How can an antibody grip a surface where acidic and basic side chains crowd together among small greasy patches? A charge that suits one neighbour may repel the next. That is the problem posed by this helix-and-loop site on a transcriptional repressor from Hyphomicrobiales. Every structure and outcome here is computed, and none was measured.

Target: MSRQKTAAAPFLPHEHNHGLCIERALSRARAVCEERGVRFTELRERVFREIASSHKPLGAYDIIDRLAVDSKRLAPISVYRIIEVLEAAGLVHRLESKNAYFACHSDHDHAAASIVLICEACGRVAETDAPGARDAIACVTQNSNFQVADAVLEIKGRCGDCVEGVAAP

Starting antibody Fv: VH: EVQLVQSGAEVKKPGASVKVSCKASGYTFTDSDMSWVRQAPGQRLEWMGYIRDSSGETKYNEKFTGRVTITRDTSASTAYMELSSLRSEDTAVYYCARENTELGSYFLNGFAYWGQGTLVTVSS VL: DIQMTQSPSSLSASVGDRVTITCRASQDVYKQLNWYQQKPGKAPKLLLYYASELQSGVPSRFSGSGSGTDYTLTISSLQPEDFATYFCQQAFYMPLTFGGGTKVEIK

Predicted structure:
Amino acid sequence: MSRQKTAAAPFLPHEHNHGLCIERALSRARAVCEERGVRFTELRERVFREIASSHKPLGAYDIIDRLAVDSKRLAPISVYRIIEVLEAAGLVHRLESKNAYFACHSDHDHAAASIVLICEACGRVAETDAPGARDAIACVTQNSNFQVADAVLEIKGRCGDCVEGVAAP
Amino acid sequence: EVQLVQSGAEVKKPGASVKVSCKASGYTFTDSDMSWVRQAPGQRLEWMGYIRDSSGETKYNEKFTGRVTITRDTSASTAYMELSSLRSEDTAVYYCARENTELGSYFLNGFAYWGQGTLVTVSS
Amino acid sequence: DIQMTQSPSSLSASVGDRVTITCRASQDVYKQLNWYQQKPGKAPKLLLYYASELQSGVPSRFSGSGSGTDYTLTISSLQPEDFATYFCQQAFYMPLTFGGGTKVEIK
């Protein structure tokens, strides 16, 4: 395994062109909605854009604050229901440990298990593949007479930028 | 207080076209879509497509693609649905319908506002 | 297209009865399910949205429940003005699709 080359791929550099990332995420979201026949309303696009524009996972009230225009604010229940649609479409994922949401960035199909990496220094998240995570879960539970309904794997640590910033020469 | 008023009943021959208008009054919210829904006698409601008020973007039910055109005139607060190459099975009541136009809830409210309906009869 | 199947297709009930109408979607619609009342010669009237939310101006005797593929409309105490046909509609997938309707007759 080429460990040193793969470790940098999940987290984008702090100085990357954020506007191009957002437009790519939006284009992908529209394509996903078209493919699945999911209604992608103007308001749903705006909510998705805010989630995708953030380096960090956003809670519902973060989204309300970001969308506020001239003191007009979305009702919290409306934001949660929009997020439910975005989750059902596979466009956003909930970060269980923080009750917050981030935009799906995976190019892989759902057959591969995915894991969420959380940088405790900067708060950024990344989604990565975990081939064989299902095998590991099956191995742990096969002799326990336990039927797995759901499994959540969130890994906390430091991203490459935060490690290198701390480890200066 | 929101009202949707449609043009009157029409009688058409097969092969003709019909254009139904739907004028909105009371309040128009630009983030909303105007849908067209029809109901043939004794049949279920059938969604035909929508136009997004803000952008003019349309989506159509593929059953009607090639025959239906939905447009709007923002200055007149009026949407239009044109159905071409009419057949006898196109005999139906045609409705315009809109979801709640308030920003924070409109996508979850279903069709809260309906026009009175326009009967289109296609007969030889 | 998402098929919406209502049951029963018709029913007769007395004023004051509890009436239950079911709607099944061919796949999960994530509570994006609306209920309408339609009287002869009239446009549909929205009763409930998001499976269970009561539209403004609709009497509280109307309620809704369900998730996934199975949804229910309940009228707790049937009134004479409730004689109508009731339709469900899913709003998650395009095209938007409606149920075949349930005709409620009083008597």

HC and LC mark the antibody's heavy and light chains, each numbered sequentially; unmarked residues belong to the target. Each mutant is built on and compared with the incumbent, the best design so far.

## Mutant 1

Does predicted binding rise after HC Asp33Asn/LC Tyr49His/LC Tyr50Phe?

Prediction: No, it falls sharply. HC Asp33 in CDR-H1 forms a salt bridge with Arg39, while LC Tyr50 in CDR-L2 lies against Arg81 and hydrogen-bonds to Glu84. Removing that charge and hydroxyl may be costly, but no reliable pose emerges to show it. Framework LC Tyr49 has no stable contact to lose.

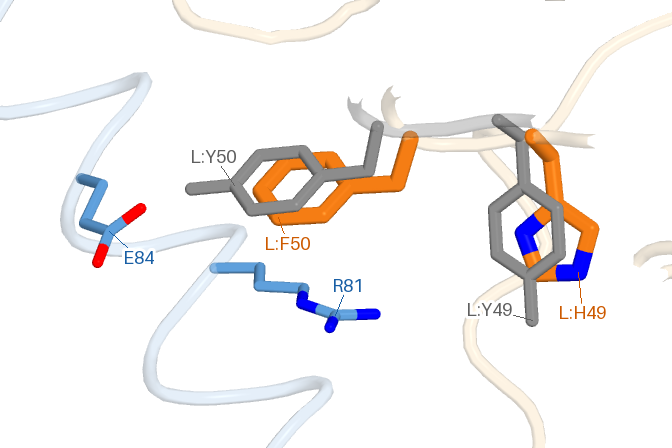
LC Tyr50Phe and LC Tyr49His near Arg81 and Glu84, with old side chains gray, new ones orange and target residues blue. The close-ups each come from a single predicted structure, whose polar contacts are dashed; the description keeps to bonds found in a majority of the models.

## Mutant 2

Would you expect LC Tyr50Glu/LC Glu53Tyr/LC Phe92Lys to push affinity up or down?

Prediction: Far down, with no dependable pose. LC Phe92 in CDR-L3 covers Val38, Val85 and Ala88, a nonpolar patch that probably suits lysine poorly. The other mutations remove LC Glu53's salt bridge with Arg81 and put an acid where LC Tyr50 meets Glu84, so blame cannot be assigned.

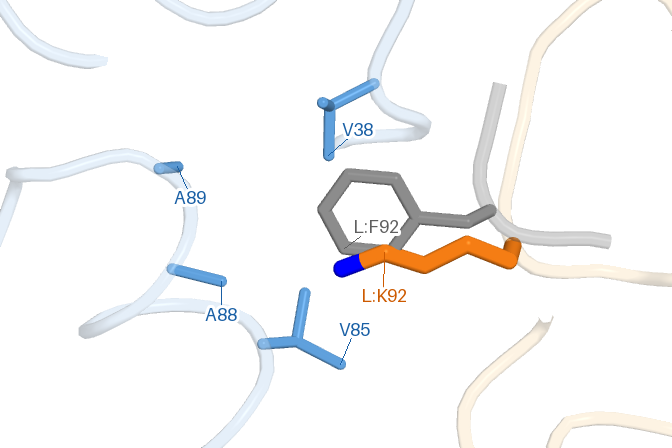
LC Phe92Lys beside Val38, Val85, Ala88 and Ala89.

## Mutant 3

What is your call on HC Asp33Asn/HC Arg52Gly/HC Phe107Leu: keep, cut or indifferent?

Prediction: Cut; binding worsens, and the pose is uncertain. In the incumbent, HC Arg52 in CDR-H2 rests on Thr41 and HC Phe107 in CDR-H3 on Leu43. Smaller side chains may leave gaps there, while the charge facing Arg39 also disappears.

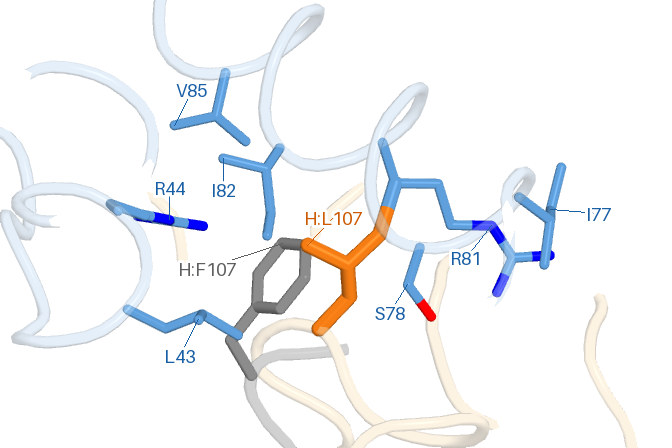
HC Phe107Leu near Leu43, Ser78 and Arg81.

## Mutant 4

Is HC Asp33Arg/HC Ser54Pro/LC Tyr93Phe expected to bind more tightly than the incumbent?

Prediction: No, much less tightly. With no trustworthy pose, the reasons are inferred: arginine would repel Arg39, and proline cannot reproduce HC Ser54's hydrogen bond to Glu42. LC Tyr93 only grazes the target around Gly37.

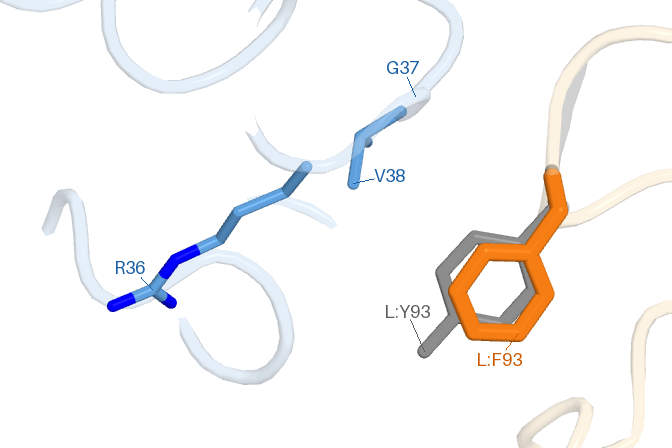
LC Tyr93Phe, overlaid on the earlier pose, near Arg36, Gly37 and Val38.

## Mutant 5

In what direction, if any, would HC Arg52Val move modelled binding?

Prediction: Downward. Arginine reaches Thr41, whereas valine makes no lasting contact, and a new contact between HC Leu108 and Ser78 does not compensate. This lone mutation suggests that the position needs a long, perhaps positive, side chain.

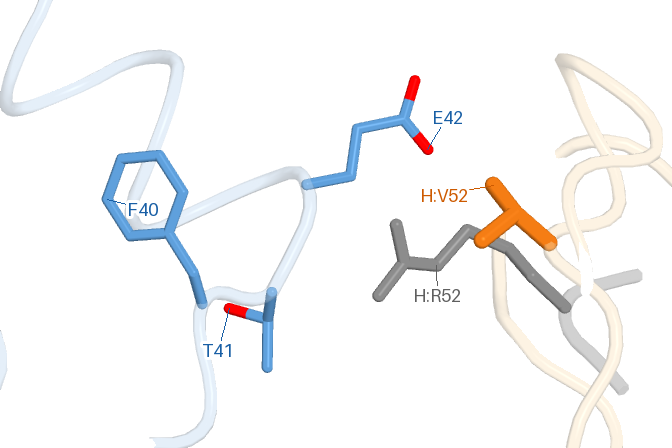
HC Arg52Val beside Phe40, Thr41 and Glu42.

## Mutant 6

Could HC Leu103Arg/HC Leu108Phe/LC Phe92Asp weaken the predicted interaction?

Prediction: Yes, severely, and no convincing pose remains. Charges replace nonpolar groups at HC Leu103, against Leu74, and at LC Phe92, on the valine patch. Burying them is probably costly, though a bulkier ring where HC Leu108 meets Arg81 could also contribute.

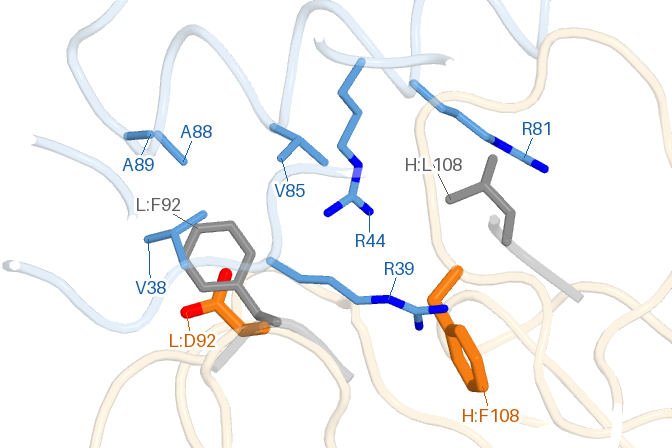
LC Phe92Asp and HC Leu108Phe, overlaid on the earlier pose, near Val38, Arg81 and Val85.

## Mutant 7

Does computed binding rise after HC Asp33Glu?

Prediction: Yes, it rises. Glutamate keeps the salt bridge with Arg39, and its extra methylene apparently lets it rest on Thr41 and hydrogen-bond to the backbone of Glu42. LC Leu96 also settles against Arg39. This mutant becomes the incumbent.

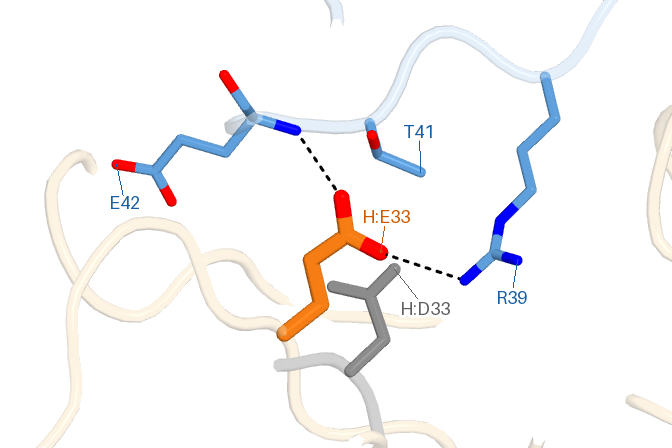
HC Asp33Glu with Arg39, Thr41 and Glu42.

## Mutant 8

Would you expect HC Ser105Asp/HC Tyr106Asp/HC Phe107Tyr to push affinity up or down?

Prediction: Neither direction, it seems, so the incumbent stays. In CDR-H3, HC Asp105 adds a hydrogen bond to Ser78. HC Asp106 trades Ala75 and Ile77 for bonds to Thr41 and Arg44, and HC Tyr107 shifts from Leu43 and Ser78 to Arg44. Losses may cancel these gains: HC Glu33 lets go of Thr41 and Glu42, and HC Leu103 of Leu74.

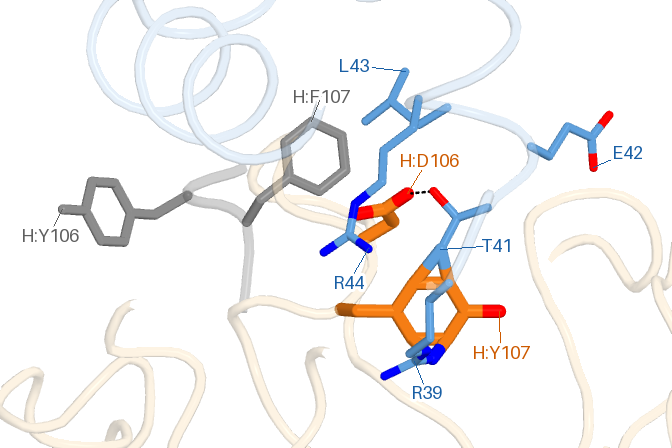
HC Tyr106Asp and HC Phe107Tyr near Thr41, Leu43 and Arg44, with the old binder overlaid on the new pose.

## Mutant 9

Keep, cut or indifferent: how do you rate HC Ser32Gln/HC Glu33Tyr/LC Tyr50Met?

Prediction: Cut; binding worsens greatly, and the model settles on no pose. HC Ser32 only brushes Glu42, so likelier causes are the loss of HC Glu33's carboxylate near Arg39 and of LC Tyr50's ring and hydroxyl at Arg81 and Glu84.

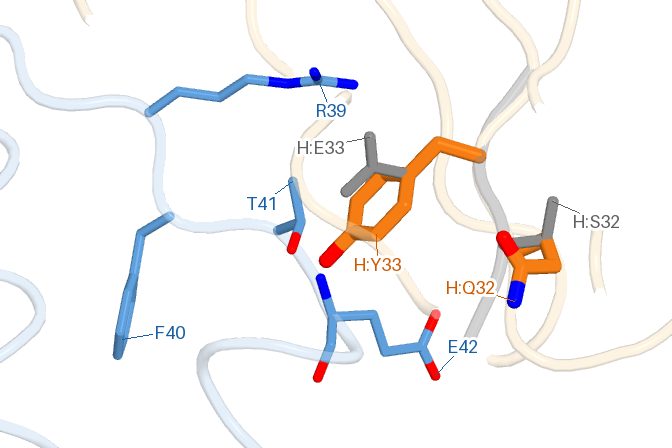
HC Glu33Tyr and HC Ser32Gln, overlaid on the earlier pose, near Arg39, Thr41 and Glu42.

## Mutant 10

Is HC Asp31His/HC Tyr106Glu/LC Met94Val expected to bind more tightly than the incumbent?

Prediction: Yes, more tightly, and all these mutations carry forward. HC Asp31 pairs with Arg46 but sits near the like-charged Glu42; histidine hydrogen-bonds to Glu42 and still touches Arg46. HC Glu106 keeps Ala75 but drops Ile77, and LC Val94 preserves the contacts with Gly37 and Arg39.

Relieved repulsion may help, but no mutation is isolated. The gain also comes despite HC Glu33 losing its Arg39 salt bridge and nearing Glu42's charge.

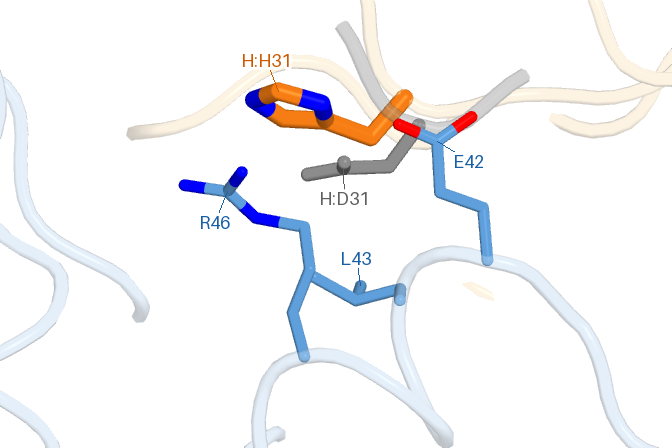
HC Asp31His with Glu42, Leu43 and Arg46.

## Mutant 11

Which way, if any, would LC Glu53Gln move modelled binding?

Prediction: It stays about level, and the incumbent stands. In CDR-L2, glutamine still lies against Arg81 and replaces the salt bridge with a hydrogen bond, so the charge seems dispensable. Elsewhere, HC Phe107 gains Leu43 as HC Leu108 loses Ser78.

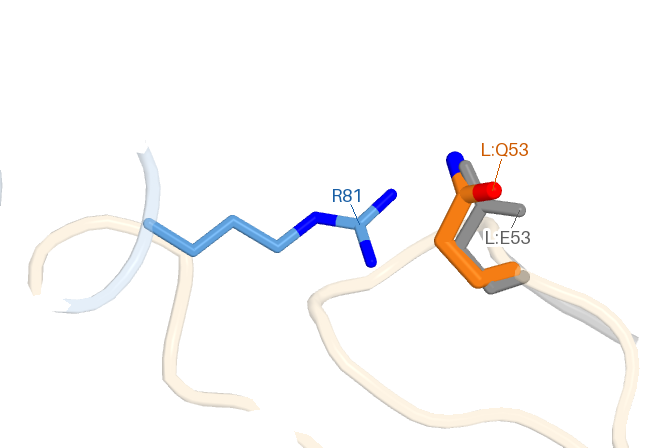
LC Glu53Gln beside Arg81.

## Mutant 12

Could HC Ser32Asp/HC Glu33Gly/LC Tyr50Phe weaken the predicted interaction?

Prediction: Yes, greatly. HC Gly33 gives up Thr41 and the backbone of Glu42, while LC Phe50 stays on Arg81 but has no hydroxyl for Glu84. HC Asp32 scarcely meets the target. Either lost anchor could explain the drop.

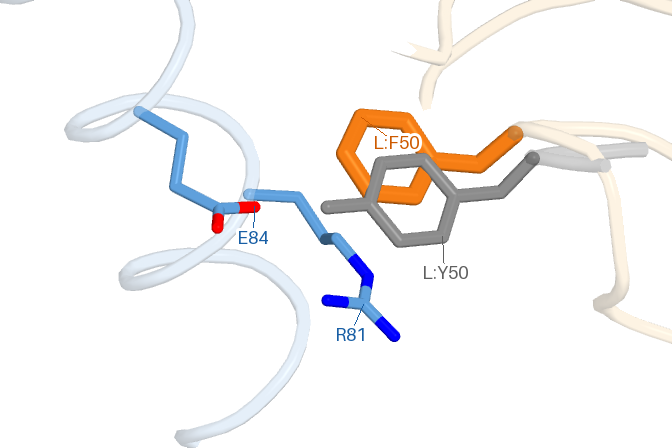
LC Tyr50Phe with Arg81 and Glu84.

## Mutant 13

Does computed binding rise after LC Leu96Thr?

Prediction: No, it stays roughly flat, so leucine remains. The shorter threonine in CDR-L3 only skims Arg39, while the backbone of LC Ala91 gains a hydrogen bond to Arg44, perhaps offsetting the looser fit.

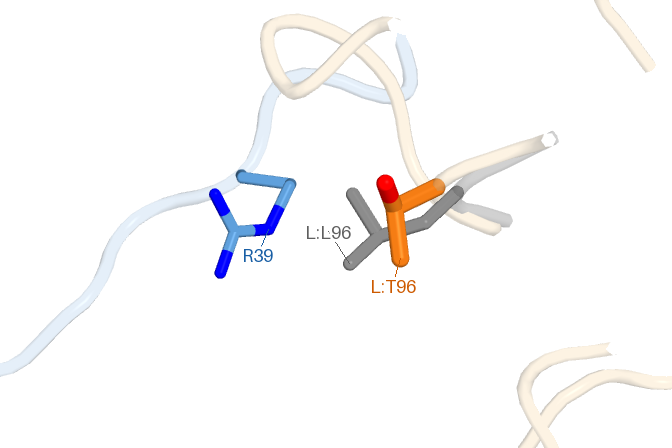
LC Leu96Thr beside Arg39.

## Mutant 14

Would you expect LC Val94Pro to push affinity up or down?

Prediction: Steeply down, with no reliable pose. Both methionine and valine at this CDR-L3 position form a backbone hydrogen bond with Gly37. Proline lacks the amide hydrogen and constrains the loop, which probably disrupts that pairing.

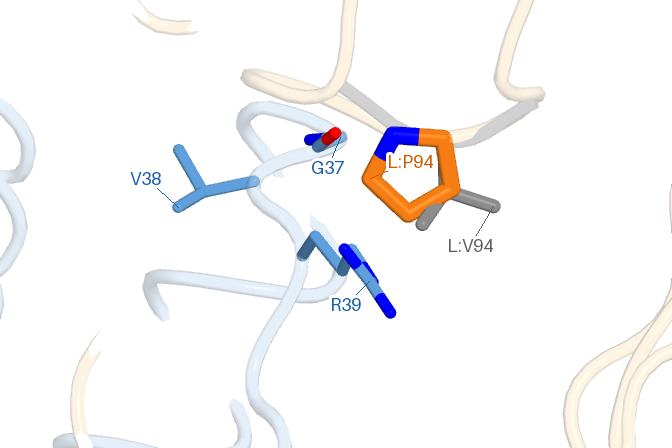
LC Val94Pro, overlaid on the earlier pose, near Gly37, Val38 and Arg39.

## Mutant 15

What is your call on HC Asn109Asp: keep, cut or indifferent?

Prediction: Indifferent; binding is about flat, and the incumbent stays. This CDR-H3 asparagine only grazes Arg44, and aspartate finds no consistent partner. An acid near arginines apparently earns little unless it reaches one.

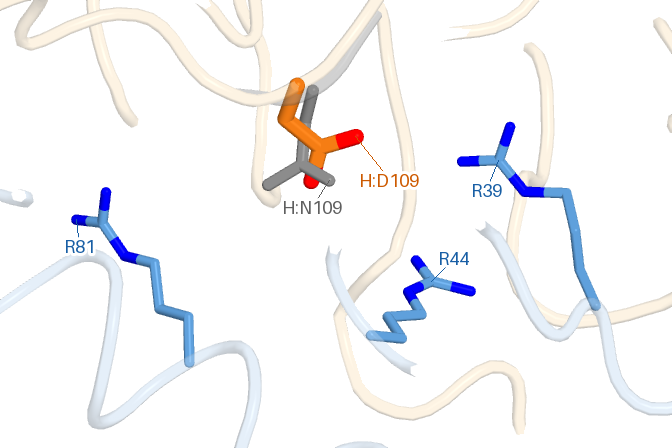
HC Asn109Asp near Arg39, Arg44 and Arg81.

## The design and its target

Mutant 10 is the best overall, carrying HC Asp31His/HC Asp33Glu/HC Tyr106Glu/LC Met94Val. It is predicted to bind far better than the start, with moderate confidence in its interface.

Final design: VH: EVQLVQSGAEVKKPGASVKVSCKASGYTFTHSEMSWVRQAPGQRLEWMGYIRDSSGETKYNEKFTGRVTITRDTSASTAYMELSSLRSEDTAVYYCARENTELGSEFLNGFAYWGQGTLVTVSS VL: DIQMTQSPSSLSASVGDRVTITCRASQDVYKQLNWYQQKPGKAPKLLLYYASELQSGVPSRFSGSGSGTDYTLTISSLQPEDFATYFCQQAFYVPLTFGGGTKVEIK

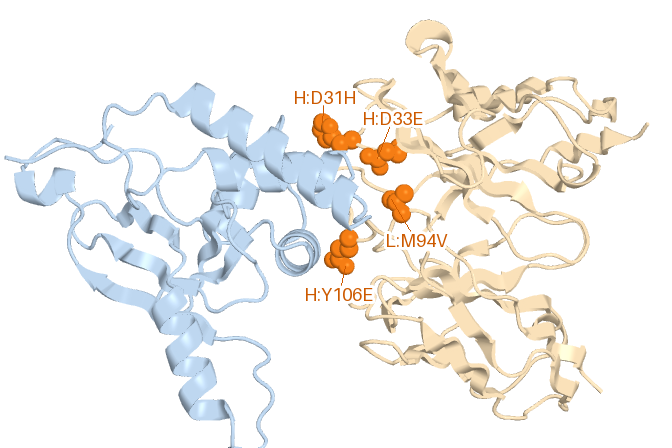
The final complex, with the target pale blue, the binder pale orange and side chains that differ from the start as orange spheres.

The predictions favor long polar side chains around Thr41 and Glu42: glutamate at HC 33, and arginine at HC 52, which in the final model bonds to the backbone of Phe40 and Thr41 and pairs with Glu45. HC His31 and HC Ser54 hydrogen-bond to Glu42, while HC Glu99 and HC Lys59 counter the charges of Arg39 and Glu34.

On the light chain, they favor a residue at LC 94 whose backbone can pair with Gly37. Less certainly, since these positions never change alone, they favor phenylalanine at LC 92 over the valine patch, tyrosine at LC 50 spanning Arg81 and Glu84, and a nonpolar HC 103 against Leu74. LC 53, LC 96 and HC 109 tolerate the modest changes tried.

The predictions argue against proline at LC 94, shortening HC Arg52 and, more tentatively, placing charges on the nonpolar patches or giving up the acid at HC 33.